Designing a nanobody against a DUF4249 family protein

The target was a DUF4249 family protein from Bacteroidota, possibly a single domain of it. Its site was a patch of strands and adjoining loops, rich in aromatic and polar side chains. All structures and effects on binding described here were inferred by computation, not observed.

Target sequence: MVLRITKIMGLQLLLSFFFLTACEELAMVDCSECTVIEPKTCNLRIELGEVYGSGLLYDVTIYRGLIKDGVVIYNVQTYTSFSYNVSLNSVYSVTVSVEKFGKEYIAVDSTRPRVEVISDVCEEICYLVRDNTLNMEIKYY

Starting nanobody sequence: QVQLQESGGGLVQAGGSLRLSCAASGSDILYLEITWYRQAPGKQREWVATMIVVGHAQYASSVEGRFTLSRDNAKNTVYLQMNSLKPEDTAVYYCNLYARRREYWGQGTQVTVSS

Co-folded model of the target and the binder:
Amino acid sequence: MVLRITKIMGLQLLLSFFFLTACEELAMVDCSECTVIEPKTCNLRIELGEVYGSGLLYDVTIYRGLIKDGVVIYNVQTYTSFSYNVSLNSVYSVTVSVEKFGKEYIAVDSTRPRVEVISDVCEEICYLVRDNTLNMEIKYY
Amino acid sequence: QVQLQESGGGLVQAGGSLRLSCAASGSDILYLEITWYRQAPGKQREWVATMIVVGHAQYASSVEGRFTLSRDNAKNTVYLQMNSLKPEDTAVYYCNLYARRREYWGQGTQVTVSS
Repeated sequence: MVLRITKIMGLQLLLSFFFLTACEELAMVDCSECTVIEPKTCNLRIELGEVYGSGLLYDVTIYRGLIKDGVVIYNVQTYTSFSYNVSLNSVYSVTVSVEKFGKEYIAVDSTRPRVEVISDVCEEICYLVRDNTLNMEIKYY
Repeated sequence: QVQLQESGGGLVQAGGSLRLSCAASGSDILYLEITWYRQAPGKQREWVATMIVVGHAQYASSVEGRFTLSRDNAKNTVYLQMNSLKPEDTAVYYCNLYARRREYWGQGTQVTVSS
């Protein structure tokens, strides 16, 4: 995602740059990322951190719903981060486990990937996917 | 700079096969996550298949069993083998690369399946 960033610098820029940049400062949306048709699915991104070359095999389970009530929809063992295509506007929970130094380490998190509708910022109505990344980096002792 | 080049589209009769290619260049990104989408005229772009890391792939239910992803790491290319093609598979097919929290898109390749 690319955010539109305005440059506000110095005292002499307040009045003149403020008039020119005011319309642009309101847009924290990269309009090139928009779709004009509402998506029904997205890629749920599961980020494990900097794991290249570690040799550790992560056991990742994706649930539809919260962990207590959720149904397993995918399970994989992986050395690297990955994405999994899911329906929007549903809750997903993810568990990540790995064994290191004879101990098991577990991370758990949840998200609801959703569509945000943005009007009056871009030339057309904008549909954006939000909350589709889980940062699941495990910390070790 | 990452660039994608799609190829392999064309006209084929129902029941036939095509192989689409998505070649990536401009980066030494290994284990690239490549996704295929398609869009028919007047319809929403739909997800087709994703090459998941470690040799796993995910397919939309409409194509599972007929389409197969594969990868040639030496050519930095992902292939979509499309078998048993149906008129409903007619669309522009796009490859999408996700790398370093950015998406890259090809220009698309037309697939037309005649009855």

Residues are numbered sequentially along each chain, not by an antibody scheme. In the starting model, the binder's CDR1 placed Tyr31 against target Tyr52 and Glu33 against target Arg45 and Ser83. In CDR2, Ile52, Val53, His56 and Gln58 covered target Val76, Phe82, Tyr84 and Asn85, while Tyr98 of CDR3 lay against target Arg45. Framework residues Gln44 and Trp47 added contacts. This design was the first lead. Each mutant was made from the current lead and compared with it, and all replacements were in the binder.

1. With lysine in place of Val53, predicted affinity was lower. This CDR2 valine had rested against target Phe82, and the mutant could not be placed reliably. A long, charged side chain was probably a poor partner for that ring.

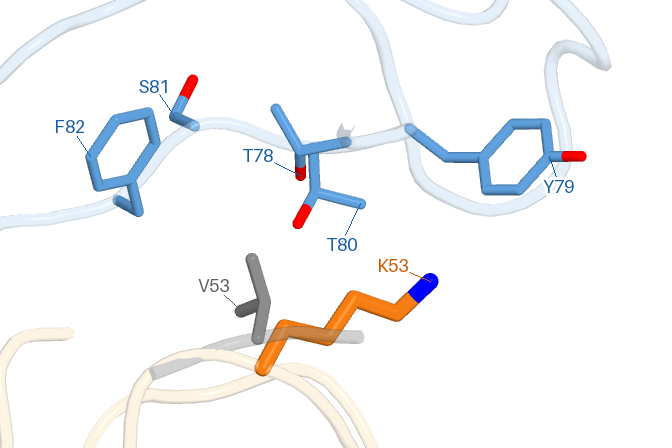
Lysine in place of Val53 near target Thr80 and Phe82, with the old side chain gray, the new one orange and target residues blue. Only one of the repeated predictions is pictured each time, with dashes for its possible hydrogen bonds; only those that persist from model to model count as bonds in the text.

2. Serine in place of Tyr31, with isoleucine in place of Gln58, reduced predicted binding. Tyr31 had touched target Tyr52, and Gln58 had lain along target Tyr84 and Asn85, hydrogen bonding to the latter's backbone. No dependable pose emerged. Serine lacks the ring and isoleucine the amide, so either loss could have mattered.

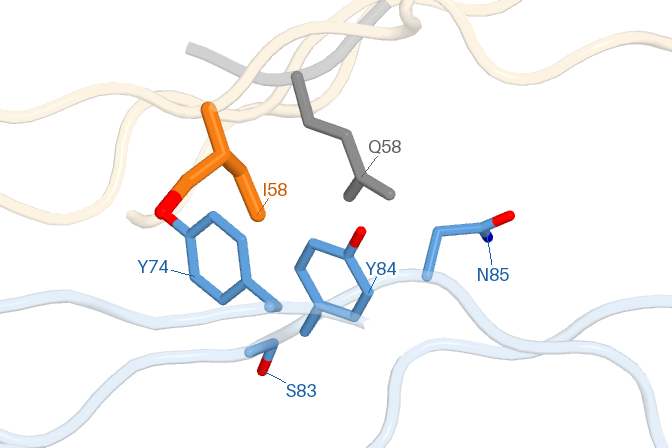
Isoleucine in place of Gln58, beside target Tyr84 and Asn85.

3. Proline in place of Val53 and lysine in place of His56 were together predicted to destabilize the complex. The original CDR2 residues had contacted target Phe82 and Val76, respectively. The new arrangement was uncertain, and neither replacement could be blamed individually.

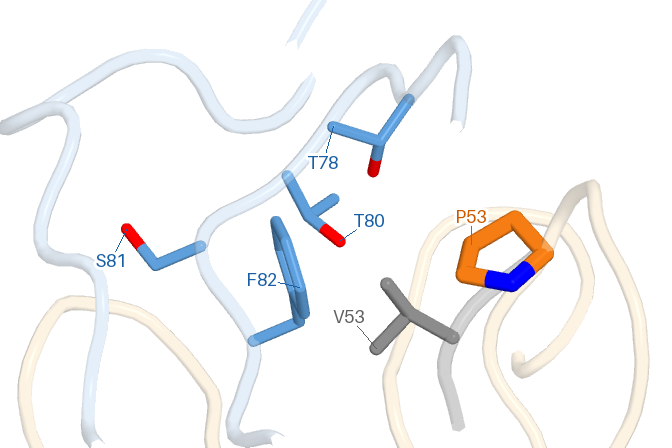
Proline in place of Val53, near target Thr78, Thr80 and Phe82.

4. With tryptophan in place of Glu33 and tyrosine in place of Glu103, predicted affinity fell sharply. Glu33 had formed a salt bridge with target Arg45 and hydrogen bonded to target Ser83, whereas Glu103 in CDR3 had no stable contact. The mutant found no convincing pose, plausibly because tryptophan could not supply the charge pairing.

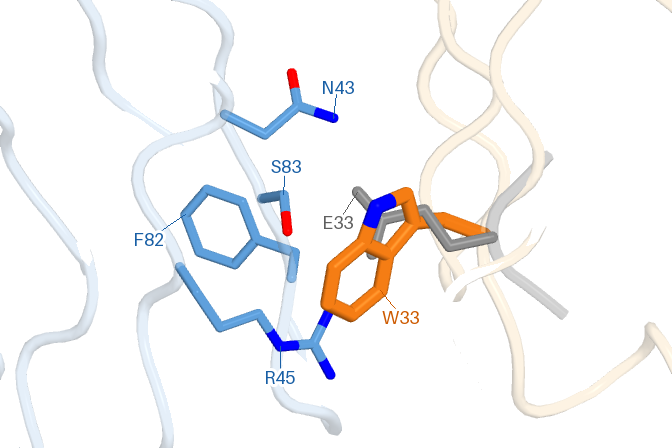
Tryptophan in place of Glu33, overlaid on the earlier pose near target Arg45 and Ser83.

5. Tyrosine in place of His56 lowered predicted affinity. Histidine had leaned on target Val76, but the tyrosine mutant had no well-defined position. The larger ring may have been hard to accommodate there.

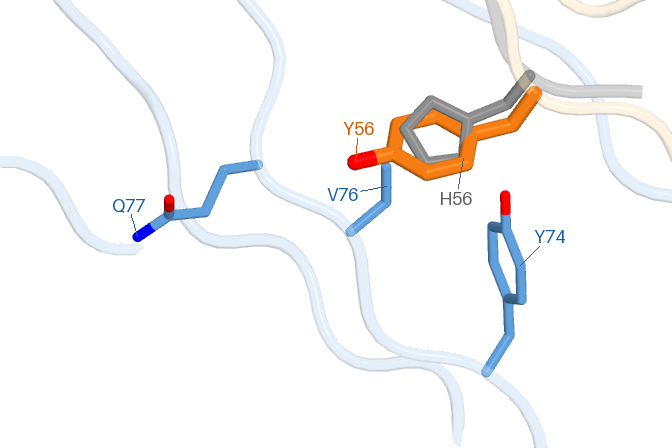
Tyrosine in place of His56, near target Tyr74 and Val76.

6. Phenylalanine in place of Gln58, with serine in place of Arg101, greatly reduced predicted binding. Arg101 in CDR3 had only grazed target Asn135, while Gln58 had bonded to the backbone of target Asn85. The pose became unreliable. Phenylalanine cannot make that bond, which suggested a cause without isolating it.

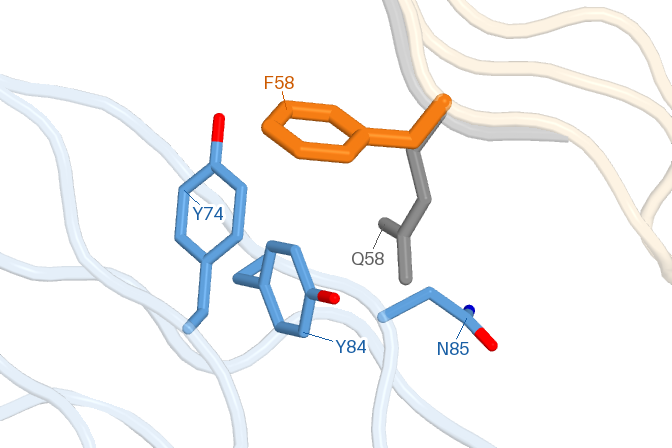
Phenylalanine in place of Gln58, overlaid on the earlier pose beside target Tyr84 and Asn85.

7. Threonine in place of Ile52 was predicted to destabilize the complex. Isoleucine had nestled against target Phe82 and Tyr84. The mutant's placement was uncertain, but a smaller, more polar side chain would be expected to cover those rings less well.

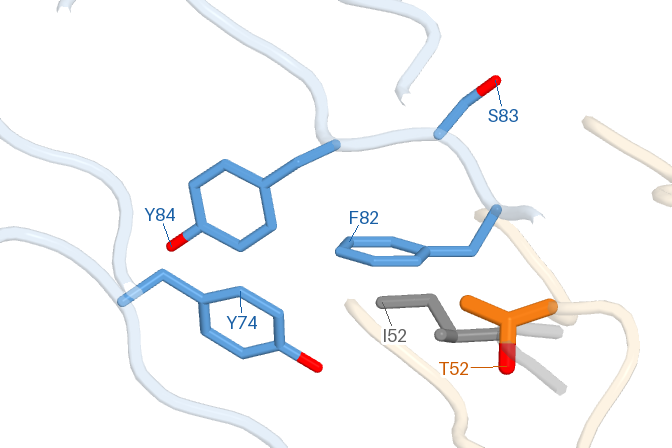
Threonine in place of Ile52, near target Phe82 and Tyr84.

8. With histidine in place of Tyr98, predicted binding was essentially unchanged. The new ring lay against target Arg45 as the old one had, and binder Arg100 gained contact with target Tyr52. Either flat side chain apparently served, and the current lead kept its tyrosine.

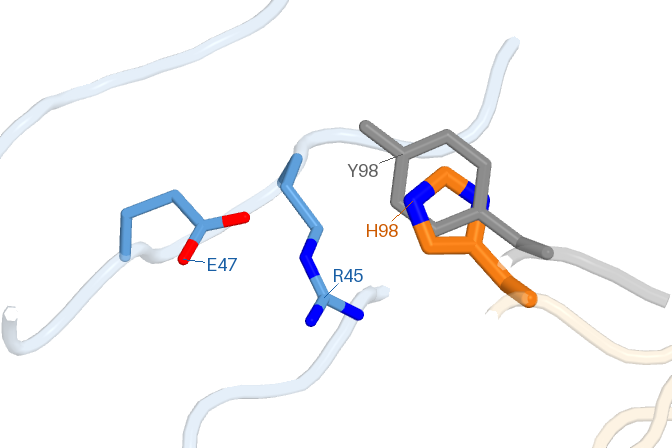
Histidine in place of Tyr98, beside target Arg45 and Glu47.

9. For proline in place of Glu33 plus phenylalanine in place of Tyr98, predicted affinity was lower. Both original residues had engaged target Arg45, and the mutant did not settle into a trustworthy pose. Phenylalanine retained a ring, so the missing carboxylate was the likelier cause.

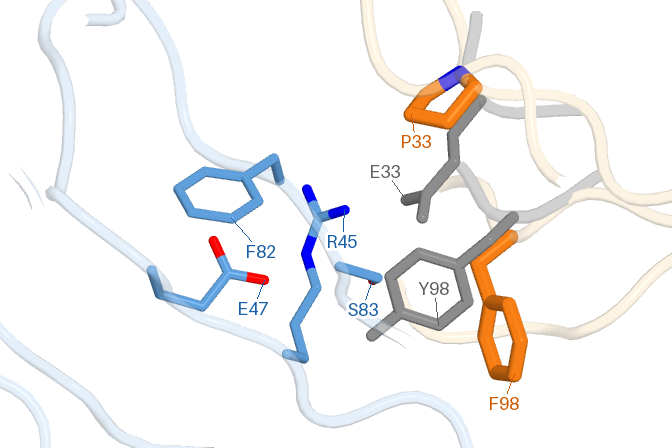
Proline in place of Glu33 and phenylalanine in place of Tyr98, overlaid on the earlier pose near target Arg45 and Ser83.

10. With aspartate in place of Glu33 and proline in place of Val54, predicted affinity rose. The shorter acid kept the salt bridge to target Arg45 and a hydrogen bond to target Ser83, though not the bond to that serine's backbone. Neither residue at position 54 made a lasting contact. Proline may have stiffened CDR2, but the contacts did not explain the gain. This mutant became the current lead.

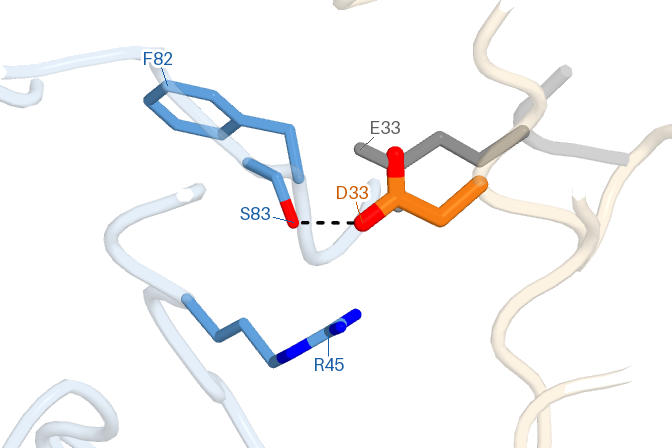
Aspartate in place of Glu33, near target Arg45, Phe82 and Ser83.

11. Alanine in place of Val53, with isoleucine in place of His56, made predicted affinity much lower. The old residues had touched target Phe82 and Val76, and no reliable pose remained. Alanine offered less surface and isoleucine added branching near the backbone, but their effects could not be separated.

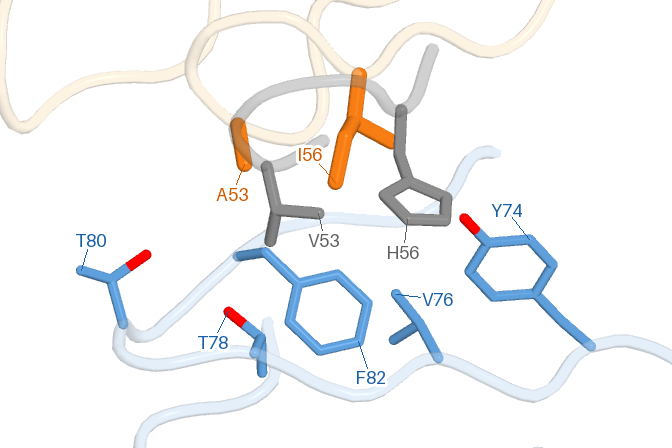
Alanine in place of Val53 and isoleucine in place of His56, near target Val76 and Phe82.

12. Aspartate in place of Tyr98 was predicted to destabilize the complex severely. Tyrosine had lain against target Arg45, and the mutant's binding mode was unresolved. An acid might seem a natural partner for arginine, but this one removed a broad ring and may have been repelled by nearby target Glu47.

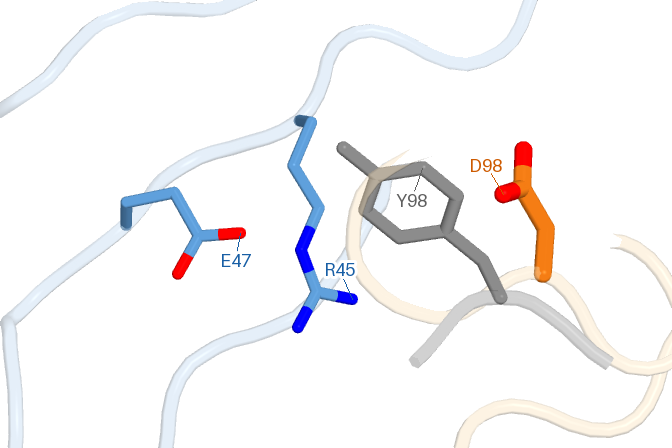
Aspartate in place of Tyr98, near target Arg45 and Glu47.

13. Predicted binding was reduced by lysine in place of Tyr98 together with aspartate in place of Glu103. In the current lead, Tyr98 touched target Arg45 and Glu103 now formed a salt bridge with it. Neither new residue held a contact, and binder Asp33 lost its close fit against target Ser83. Lysine may have been repelled by the arginine, and aspartate may have been too short to reach it.

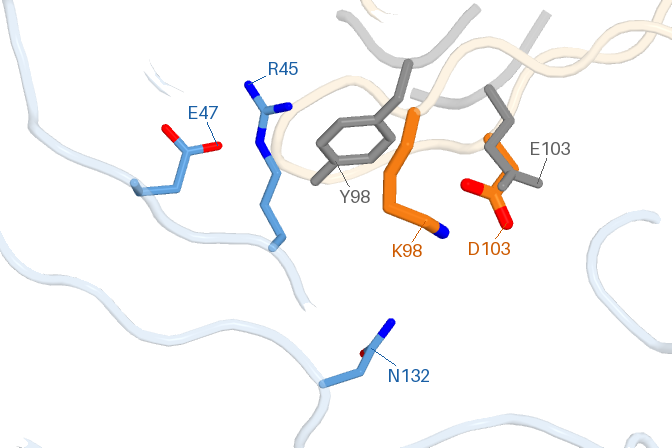
Lysine in place of Tyr98 and aspartate in place of Glu103, near target Arg45 and Glu47.

14. With serine in place of Asp33 and tyrosine in place of Ile52, predicted affinity fell steeply. Asp33 had paired with target Arg45, while Ile52 sat among target Tyr74, Phe82 and Tyr84. The model could not place this mutant with confidence. Lost charge, crowding among the rings, or both could have been responsible.

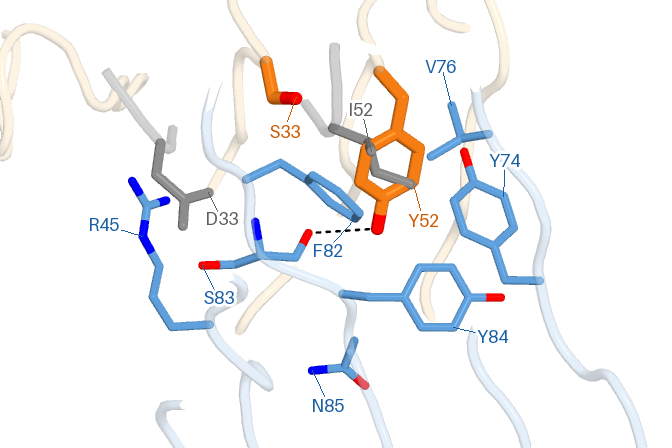
Serine in place of Asp33 and tyrosine in place of Ile52, near target Arg45, Tyr74, Phe82 and Tyr84.

15. Serine in place of Asp33, with tyrosine in place of Glu103, also greatly reduced predicted binding. Both acids had formed salt bridges with target Arg45, and no credible pose was found without them. Neutral hydroxyl groups apparently could not stand in for those charges.

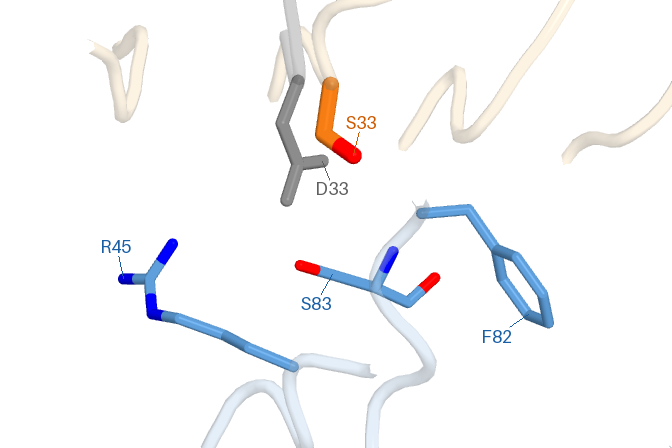
Serine in place of Asp33, overlaid on the earlier pose near target Arg45 and Ser83.

16. With tyrosine in place of Leu32 and proline in place of Val53, predicted affinity was much higher. Leu32 in CDR1 had made no stable contact, whereas Tyr32 reached target Tyr52. The pose shifted. Where valine had touched target Phe82, Pro53 lay against target Tyr79 and Thr80, its backbone hydrogen bonding to target Thr78. Binder Leu30 gained a backbone bond to target Tyr79, and Gln44 bonded to the backbone of target Val36 and Ile37. These gains seemingly outweighed lost contacts of Asp33 with target Ser83 and Ile52 with target Tyr84. Pro53 had also appeared in mutant 3, so its value probably depended on its neighbors. Both replacements entered the current lead.

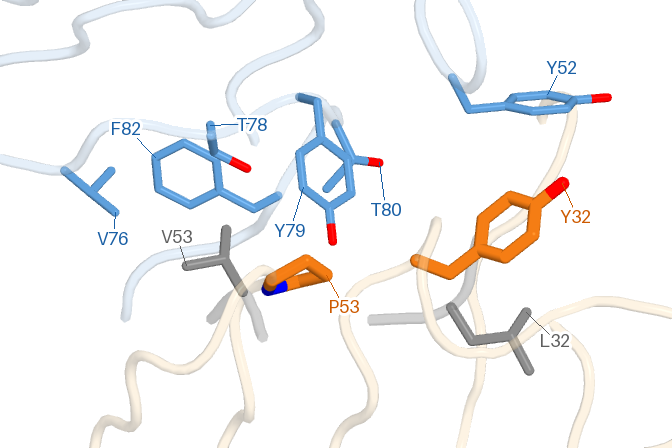
Tyrosine in place of Leu32 and proline in place of Val53, near target Tyr52, Thr78, Tyr79 and Thr80.

17. Glycine in place of His56 improved predicted binding. Histidine had rested on target Val76, while glycine only brushed target Tyr74 and Val76. However, binder Ala57 gained a backbone hydrogen bond to target Tyr74 and Pro54 met target Leu57, although Tyr31 lost contact with target Tyr79. Removing the side chain probably let CDR2 settle closer. This mutant became the current lead.

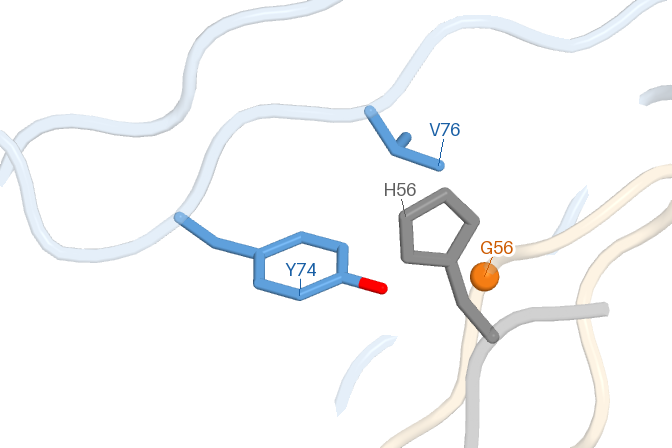
Glycine in place of His56, beside target Tyr74 and Val76.

18. With glutamine in place of Pro53 and proline in place of Tyr98, predicted affinity fell. Gln53 kept the contacts with target Thr78 and Thr80 but not Tyr79, and Pro98 still touched target Arg45. The backbone bonds from binder Leu30 and Tyr31 to target Tyr79 and Thr80 disappeared, as did the contact of Pro54 with target Leu57. This suggested that Pro53 had helped organize the loops, although Pro98 could have contributed to the decline.

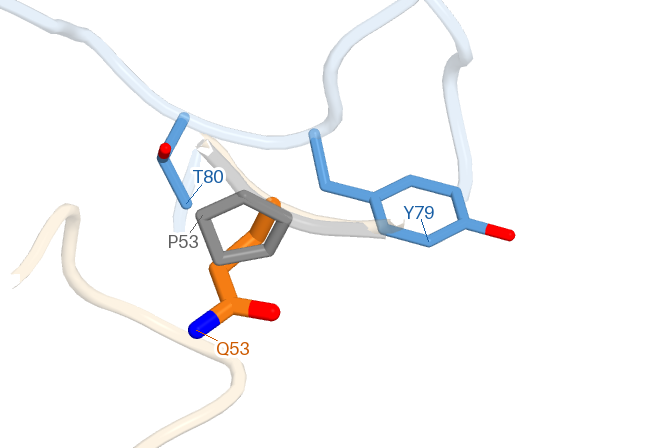
Glutamine in place of Pro53, beside target Tyr79 and Thr80.

The best design overall was mutant 17, carrying Tyr32, Asp33, Pro53, Pro54 and Gly56. Its interface was modelled confidently, and its predicted affinity was much higher than that of the starting nanobody.

Final sequence: QVQLQESGGGLVQAGGSLRLSCAASGSDILYYDITWYRQAPGKQREWVATMIPPGGAQYASSVEGRFTLSRDNAKNTVYLQMNSLKPEDTAVYYCNLYARRREYWGQGTQVTVSS

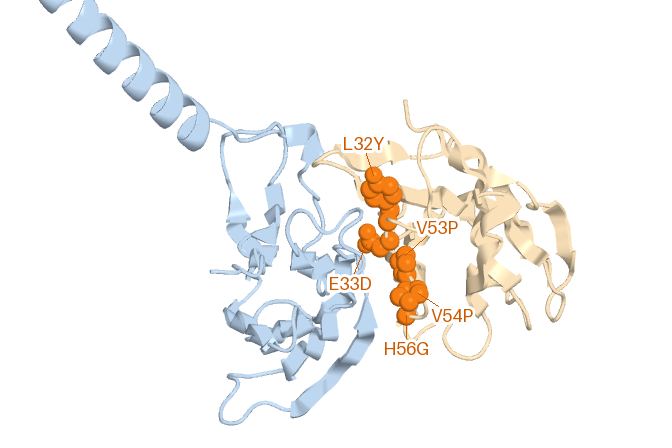
The final complex, with the target pale blue, the binder pale orange and side chains differing from the start as orange spheres.

For this target, the predictions favored an acid at binder position 33 to pair with target Arg45, and a ring at position 98 beside that arginine. They favored hydrophobic Ile52 against target Tyr74 and Phe82, and retention of Gln58, whose amide could bond to the backbone of target Asn85. In CDR2, they favored prolines at 53 and 54 and glycine at 56, in a loop whose backbone bonded to target Tyr74 and Thr78. Tyr32 arrived together with Pro53 and was best kept with it, although its own contact did not persist in the final model. Binder Leu30 and Tyr31 held the loop at target Tyr79 and Thr80 through backbone bonds, while framework Tyr37, Gln44 and Trp47 met target Asn43, Ile37 and Asn85, respectively.

The predictions argued against a neutral residue at binder position 33, a charged one at 98, threonine at 52, lysine at 53, bulk at 56 and a nonpolar residue at 58. The cautions for positions 33 and 58 were less certain, because they rested entirely on paired replacements.